The binder covered a surface of a BMC domain-containing protein where a helix lies beside a strand and the adjoining loops. Nonpolar side chains lined the middle of this surface, with acidic and basic residues around them. Proteins of this family are known for building the shells of bacterial microcompartments.

The target sequence was: MINLRQSAIGVLEVSYFANTVVVVDQALKAAQVELVSCHKRLGGKMCHTVLAGSTSGVEAAMEAARAAGRIVGEHNVKVAVTISNPHPQVLKLLNMIESHEAEKAAAGEKQTAADHKTGENPRDLKRERRTKNGRGN

The starting design, a helical minibinder of 69 residues, was: SEEIMEEAVEVIEKYGLEGDPQMRIFKEYRERVLSAIRRGDDSRRVRNLFKLLQMLAENILESVEEMLN

Folding the sequences together gives this model.
Amino acid sequence: MINLRQSAIGVLEVSYFANTVVVVDQALKAAQVELVSCHKRLGGKMCHTVLAGSTSGVEAAMEAARAAGRIVGEHNVKVAVTISNPHPQVLKLLNMIESHEAEKAAAGEKQTAADHKTGENPRDLKRERRTKNGRGN
Amino acid sequence: SEEIMEEAVEVIEKYGLEGDPQMRIFKEYRERVLSAIRRGDDSRRVRNLFKLLQMLAENILESVEEMLN
């Protein structure tokens, strides 16, 4: 969720999701920014990530993200840019993207909670099965 | 949630996928974040890394399911 007091966003495009974790970690170490969203694309080969915070915080985070290219390969950090004072419509769009990601997480959580074993076998509550087949388990 | 990360680890280990750099990075960061939480670290960095790892766990589970089909 983007805080209404946030004055900047940082946009990252990083090859491969695992590289994104490393890059985002470096950015989070460098500044007090919040993860807004992360969308995997191309089967996880490209990730579009948005961070939010103060203008100076986001700038520091983007500098750290670009420097993380030394760790993940410079060509894997394709975009690391700051957008100051994003227009309210931009923030509204980003909140819509965040809601979409939350819906996907909730769908996975509901599928886990719908497992037969949660109410009938207390000893198996931890052992929830993730299943794609049938979705109606 | 933490459950989806546990499931991802179980799948990685069951199918011997630790040779994949993405799997190693996931497991390493999961251990770092959970260790930090156990020590009482509730920082913004740790919470945000936890959220990101949940998304990666979903990606891992989907990729393994595709591999099995």
């Amino acid at each position: 969720m983007i805080n209404l007091r946030q004055s900047a966003i940082g946009v990252l495009e990083v090859s491969y999701f695992a590289n994104t974790v490393v890059v985002v970690d470096q950015a989070l170490k460098a500044a007090q920014v919040e993860l807004v969203s992360c969308h995997k694309r191309l089967g996880g080969k490209m990730c579009h990530t948005v961070l939010a915070g103060s203008t100076s915080g986001v700038e520091a985070a983007m500098e750290a993200a670009r420097a993380a290219g030394r760790i993940v390969g410079e060509h894997n950090v394709k975009v690391a840019v700051t957008i100051s004072n994003p227009h309210p419509q931009v923030l509204k769009l980003l909140n819509m993207i965040e809601s979409h990601e939350a819906e996907k997480a909730a769908a996975g959580e509901k599928q886990t909670a719908a497992d037969h074993k949660t109410g009938e076998n207390p000893r198996d509550l931890k052992r929830e099965r993730r299943t794609k087949n049938g979705r109606g388990n | 949630s933490e459950e989806i990360m546990e499931e991802a680890v179980e799948v990685i280990e069951k199918y011997g996928l630790e040779g994949d750099p993405q799997m190693r990075i996931f497991k390493e960061y999961r251990e770092r974040v959970l260790s930090a939480i156990r020590r009482g670290d509730d920082s913004r960095r740790v919470r945000n890394l936890f959220k990101l790892l949940q998304m990666l766990a979903e990606n891992i589970l989907e990729s393994v399911e595709e591999m099995l089909n």

All structures and outcomes described here are computed views of the interface, not laboratory measurements. Each variant was made from, and compared with, the parent sequence, meaning the best design up to that point. Mutations always refer to the binder.

The first variant combined E7Y, L49S, M55W and N59Q, and ranked far worse than the starting design. In the binder's third helix, L49 had packed against target D25 and L28, M55 against target F17 and C38, and N59 against target F17 and K40. E7 had no steady contact. The variant could not be placed reliably, so lost packing from serine and crowding from tryptophan both remained possible causes.

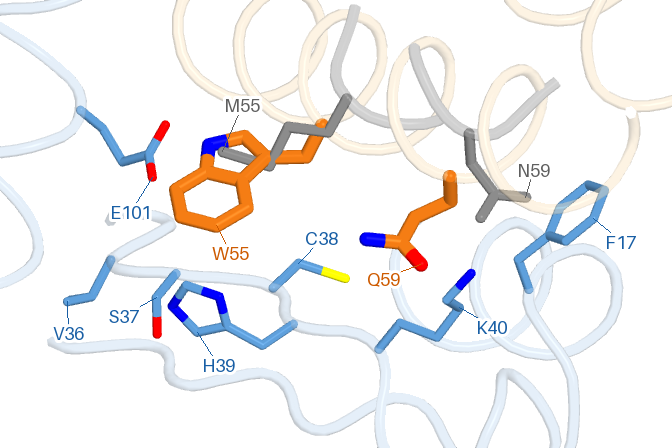
M55W and N59Q near target F17, C38 and K40, with old side chains in gray, new ones in orange and target residues in blue. Here and below, any dashes link polar atoms that lie close in one sampled model; the discussion ignores those that don't recur across predictions.

R44V with L49F was predicted to impair binding severely. Binder R44 had hydrogen-bonded to target Q32 and formed a salt bridge with target E34, neither of which a valine side chain can do. Phenylalanine kept position 49 nonpolar but enlarged it. No dependable complex emerged, and the two effects could not be separated.

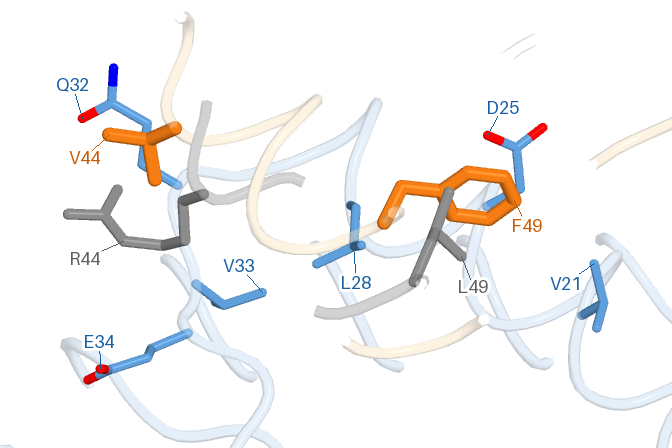
R44V and L49F beside target D25, L28, Q32 and E34.

L49R alone gave a much poorer predicted binder. Arginine might in principle have paired with target D25, but the binding position became uncertain. This suggested that leucine's compact fit against target D25 and L28 mattered more than a complementary charge.

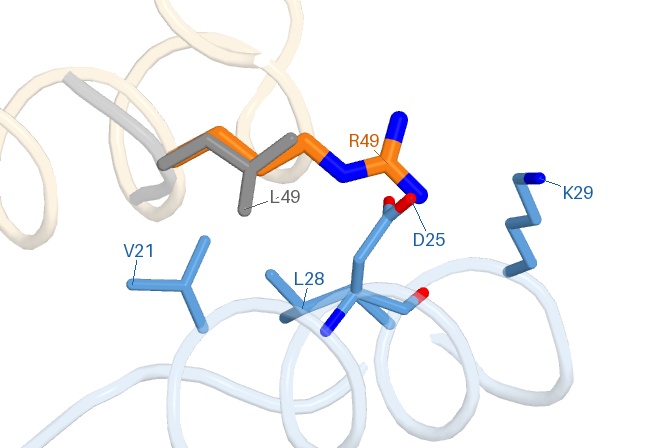
L49R, overlaid on the parent pose, near target D25 and L28.

A variant carrying E7D and R45K was predicted to bind far more weakly. Like the arginine, binder K45 formed a salt bridge with target D25 and packed against target L28 and K29, while position 7 still had no steady partner. The binder moved on the target, but these contacts did not explain so large a loss.

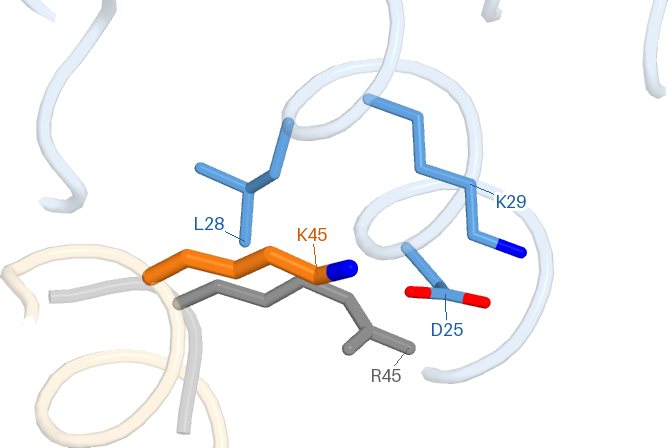
R45K with target D25, L28 and K29.

Y29N, in the binder's second helix, left the ranking essentially unchanged. The tyrosine had packed against target V21, V22 and D25 and hydrogen-bonded to D25, whereas the shorter asparagine reached only V21. As the binder shifted, its M55 met target S37. The tyrosine's extra contacts therefore appeared dispensable in this background, although without a gain the parent sequence was kept.

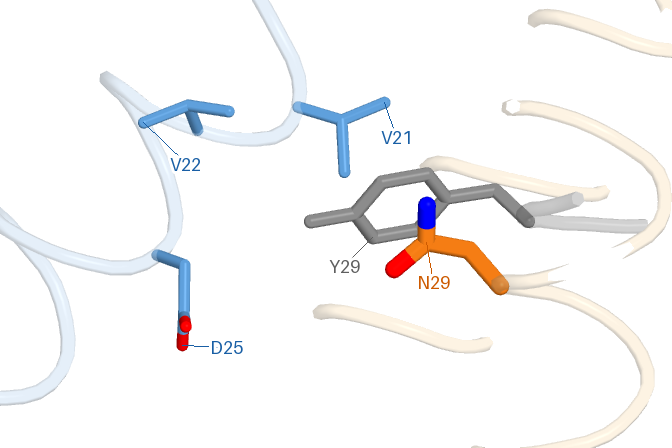
Y29N with target V21, V22 and D25.

Pairing R44M with L49K was predicted to weaken binding greatly. Methionine lacked the charged group through which binder R44 had engaged target Q32 and E34, and lysine put a charge where leucine had rested on target L28. The complex was left unresolved, and either mutation could have been responsible.

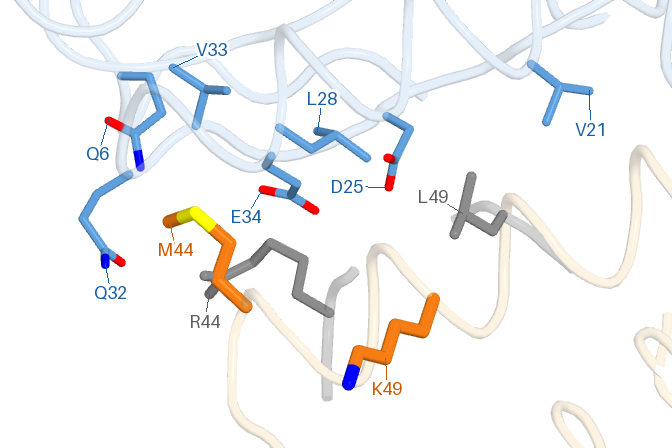
R44M and L49K near target D25, L28, Q32 and E34.

Q22D was predicted to improve binding. Glutamine at this position in the binder's second helix had packed against target A18 and hydrogen-bonded to its backbone. Aspartate kept a hydrogen bond there and packed against target F17 instead. The binder repositioned, its M55 reaching target S37 and its E62 losing a salt bridge with target K40. A short hydrogen-bond acceptor probably suited the start of the target helix, where backbone amides tend to be exposed. This variant became the parent sequence.

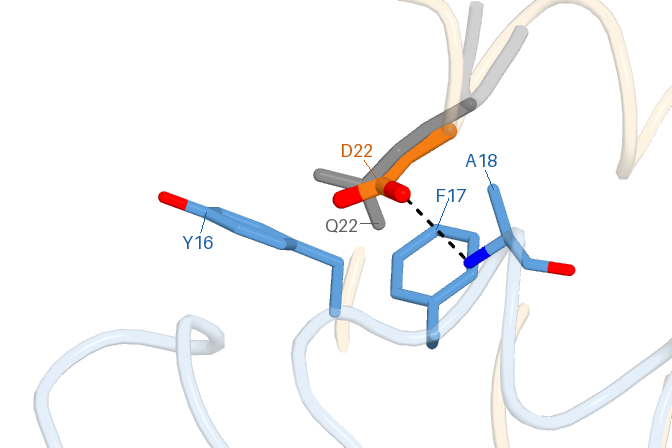
Q22D with target Y16, F17 and A18.

With L56E and S63K added, the design was predicted to bind more tightly. Binder L56 had packed against target F17, and glutamate preserved that contact while forming a salt bridge with target K40. Position 63 went from grazing K40 to having no steady contact, and in the adjusted pose binder L52 gained packing against target F17. Glutamate plausibly served both neighbors, one with its methylene groups and the other with its charge, though it was not tested alone. Both mutations were carried forward.

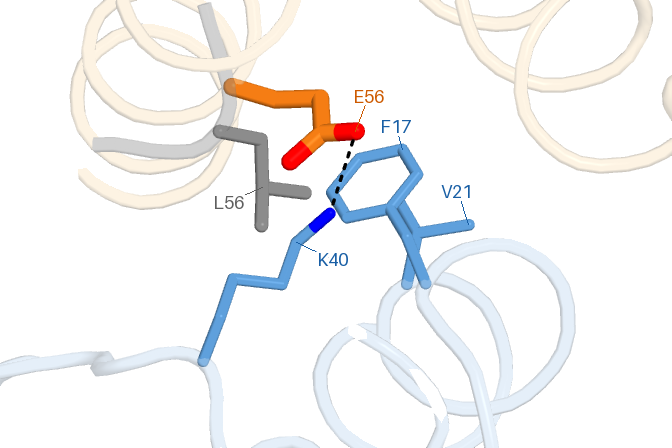
L56E with target F17, V21 and K40.

The combination of N48V, L52D, E58D and E62Q ranked far worse, and no credible binding position was found. Binder L52 had sat among target F17, V21, V24, L35 and C38, a nonpolar pocket where burying aspartate would be costly. Valine also could not reproduce the hydrogen bonds from binder N48 to target E34 and the backbone of L35. These were likelier causes than the mutations at 58 and 62, which had lacked steady contacts.

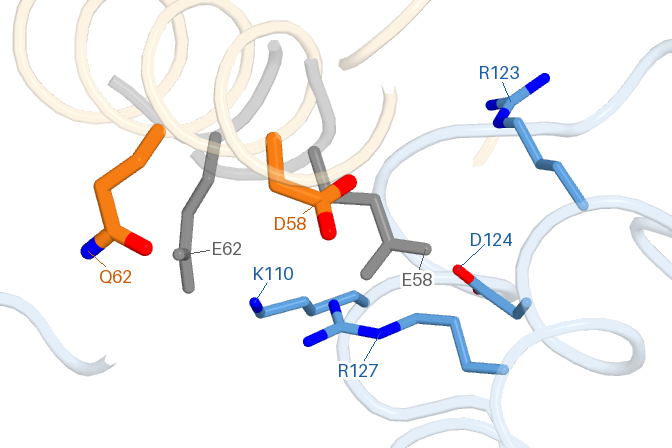
E58D and E62Q, overlaid on the parent pose, with target K110, R123, D124 and R127.

S1A, L49Y, L52M and E58R together made a far poorer predicted binder. Binder S1 and E58 had no steady partners, but the two leucines had packed against the target helix. Tyrosine added bulk beside target D25 and L28, and methionine changed the shape offered to the nonpolar pocket. With the complex poorly defined, no single cause could be assigned.

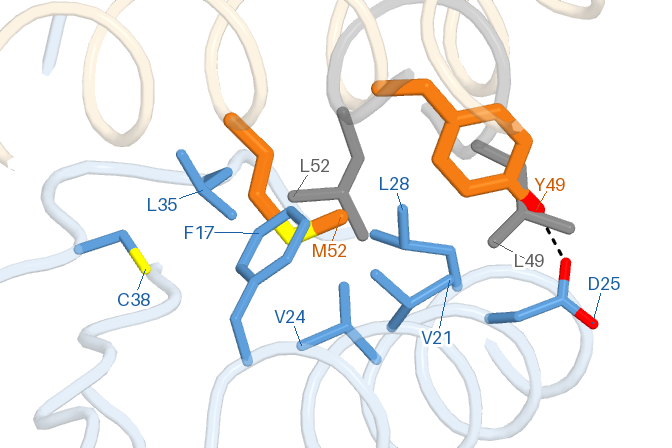
L49Y and L52M among target F17, V21, D25, L28 and L35.

On its own, L49Y was also predicted to impair binding heavily. The tyrosine still packed against target D25 and L28 and added a hydrogen bond to D25, but the binder was displaced. Its D22 and F26 gained contacts with target Y16 and F17, respectively, while its I25 lost target V21, its Y29 lost packing against target D25, and its R45 lost the salt bridge to that aspartate. The larger ring apparently made its hydrogen bond at the expense of the surrounding interface.

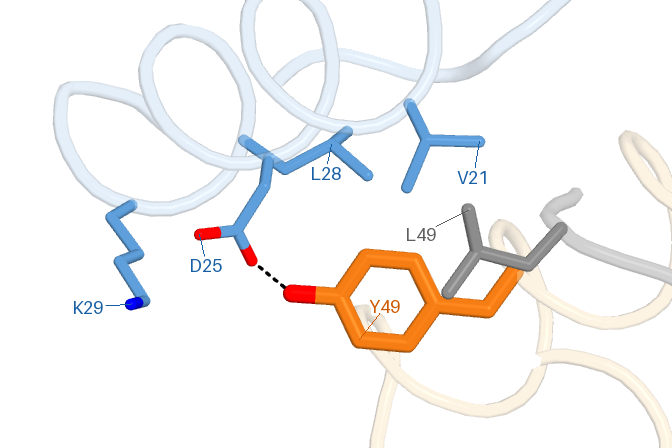
L49Y with target V21, D25, L28 and K29.

A variant with E18D, R45I, K51E and N59Y ranked better. Binder I45 gave up the salt bridge to target D25 but kept the packing against target L28 and K29, and no longer held a positive charge beside that lysine. Binder Y59 still packed against target K40 and added a hydrogen bond to the backbone of G43. Binder E51 stayed against target L35 but lost the lysine's hydrogen bond to its backbone, and position 18 remained without a steady contact. The pose shifted, taking binder I25 off target V21. Relief of charge repulsion and the tyrosine's reach may both have helped, but neither was isolated. All four mutations entered the parent sequence.

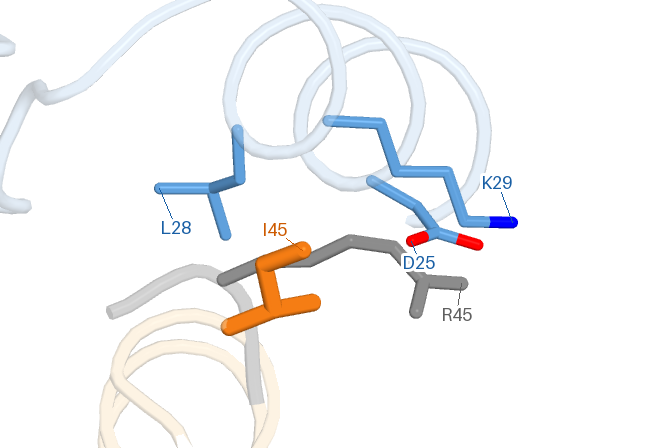
R45I with target D25, L28 and K29.

D42E, in the loop before the binder's third helix, was predicted to make binding much weaker. The aspartate had no steady target contact, so the interface did not explain why the complex became uncertain. An effect on the loop's own shape was conceivable.

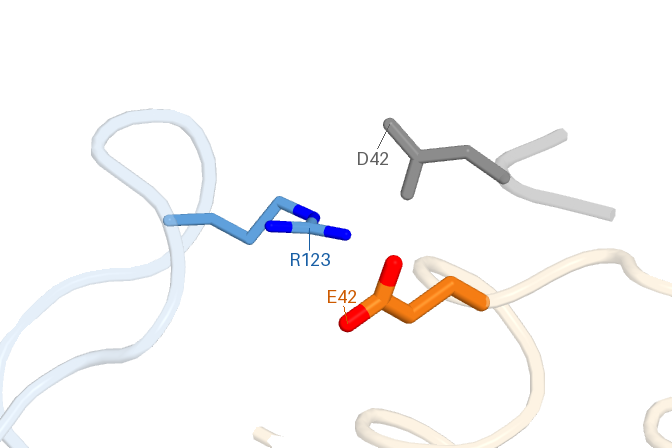
D42E, overlaid on the parent pose, with target R123.

The I25V variant ranked far below its parent. Binder I25 had packed against target A18, and valine, smaller by one methyl group, yielded no reliable placement. Isoleucine's extra reach may have been needed to meet so small a target side chain.

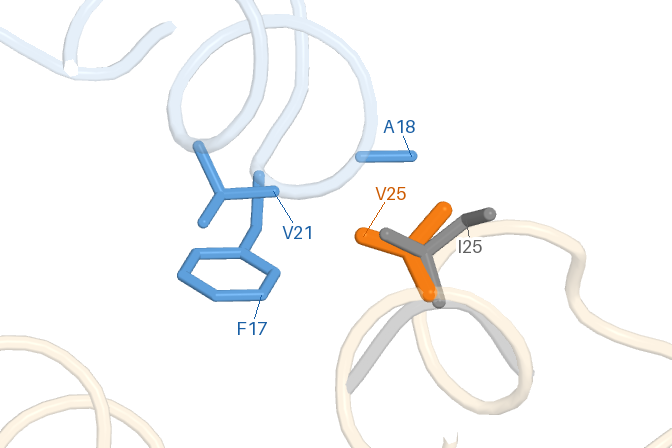
I25V, overlaid on the parent pose, near target F17, A18 and V21.

D42E combined with Q54R was likewise a far poorer predicted binder, with no settled pose. Neither binder residue had touched the target consistently. Because D42E alone had already caused such a loss, little could be learned about Q54R.

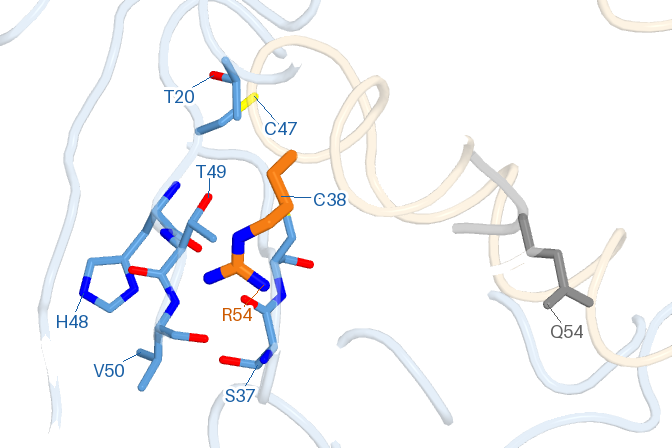
Q54R, overlaid on the parent pose, near target S37, C38 and H48.

Introducing D22Y, F26W, Y29R and N48Q was predicted to impair binding severely. Binder D22 had hydrogen-bonded to the backbone of target F17 and A18, binder F26 had brushed F17, and binder Y29 had rested on target V21 and D25. Binder N48 had bonded to target E34 and L35. Every replacement was larger or longer, so crowding was plausible, but the predicted complex was too uncertain to show it.

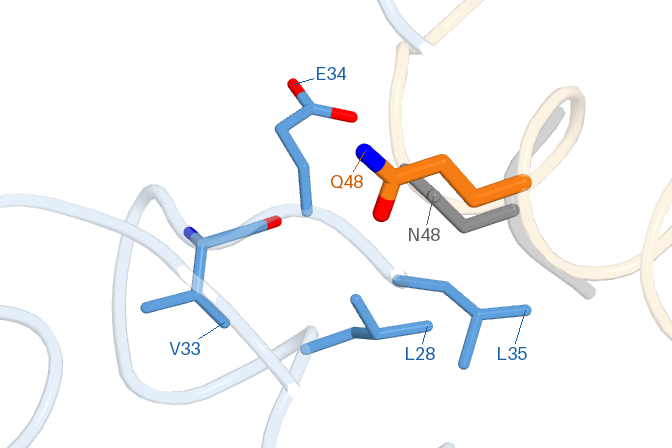
N48Q, overlaid on the parent pose, with target L28, E34 and L35.

E7K, D22Q, N48Q and E51K, taken together, ranked far worse. Binder Q22 retained the hydrogen bonds to the backbone of target F17 and A18, and binder K51 restored one to target L35. Position 7 lost a marginal contact with target R135. Binder Q48 kept its bond to the backbone of target L35 but lost the one to E34, and as the pose moved, binder R44 stopped packing against E34. A poorer fit along this strand may have contributed, as may the reversal of Q22D.

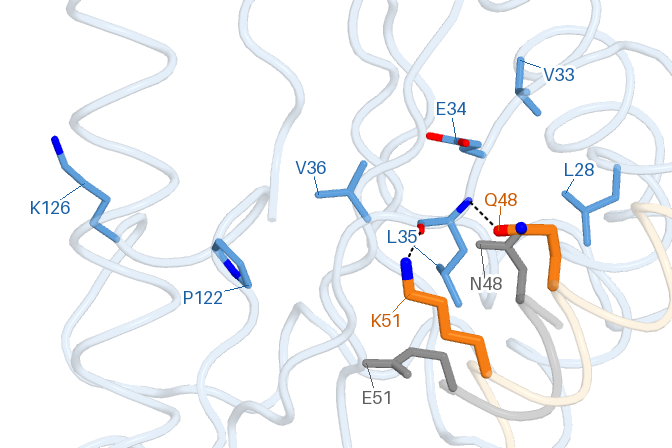
N48Q and E51K with target L28, E34 and L35.

The variant bearing E3M, R44D, L52P and L53M was predicted to bind far more weakly and could not be positioned with confidence. Binder R44 had hydrogen-bonded to target Q32 and the backbone of L28, A31 and V33, and aspartate could not replace this donor. Proline at 52 would probably distort the binder helix where it filled the nonpolar pocket. Binder E3 had no steady contact and L53 only skimmed target F17, making those mutations less likely causes.

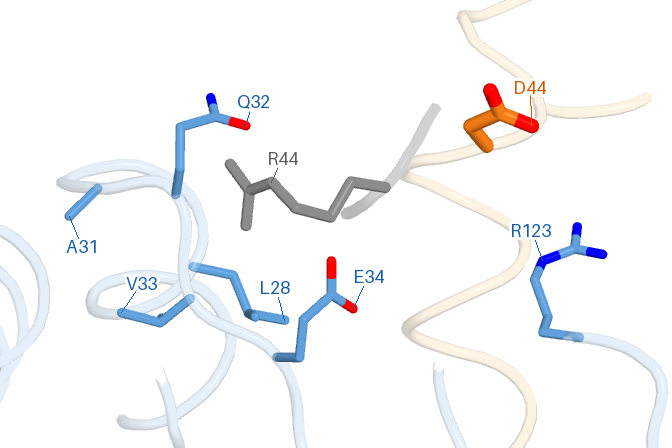
R44D, overlaid on the parent pose, near target L28, A31, Q32, V33 and E34.

The best design overall thus carried E18D, Q22D, R45I, K51E, L56E, N59Y and S63K. It ranked far better than the starting design, and its interface was predicted with confidence.

Its sequence was: SEEIMEEAVEVIEKYGLDGDPDMRIFKEYRERVLSAIRRGDDSRIVRNLFELLQMEAEYILEKVEEMLN

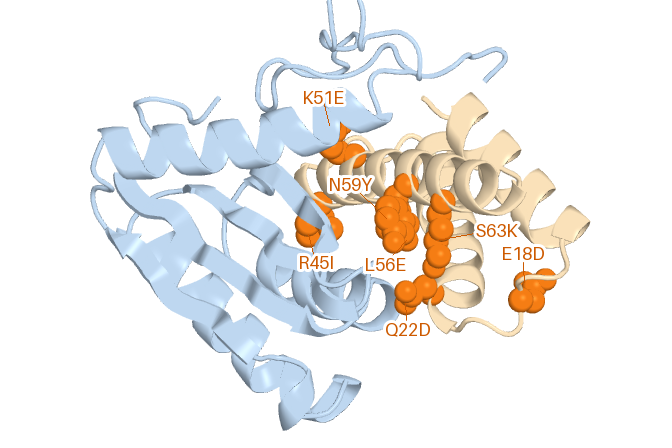
The final complex, with the target in pale blue, the binder in pale orange and side chains that differ from the start as orange spheres.

For this target, the predictions favored a closely fitted aliphatic center: binder L49 against target D25 and L28, binder L52 in the pocket around target F17, V21 and L35, and binder I25 against target A18. Around it they favored hydrogen bonds to the target backbone, from a short acceptor at binder position 22, arginine at 44 and asparagine at 48. The better designs also placed glutamate at 56 and tyrosine at 59 beside target K40, and isoleucine at 45 beside target L28 and K29. Apart from position 22, the evidence for these outer positions and for L52 came from combined mutations. Binder position 29 tolerated a smaller polar side chain. The predictions argued against charged or aromatic side chains at 49, shortening I25 and lengthening D42, and probably against charge or proline at 52.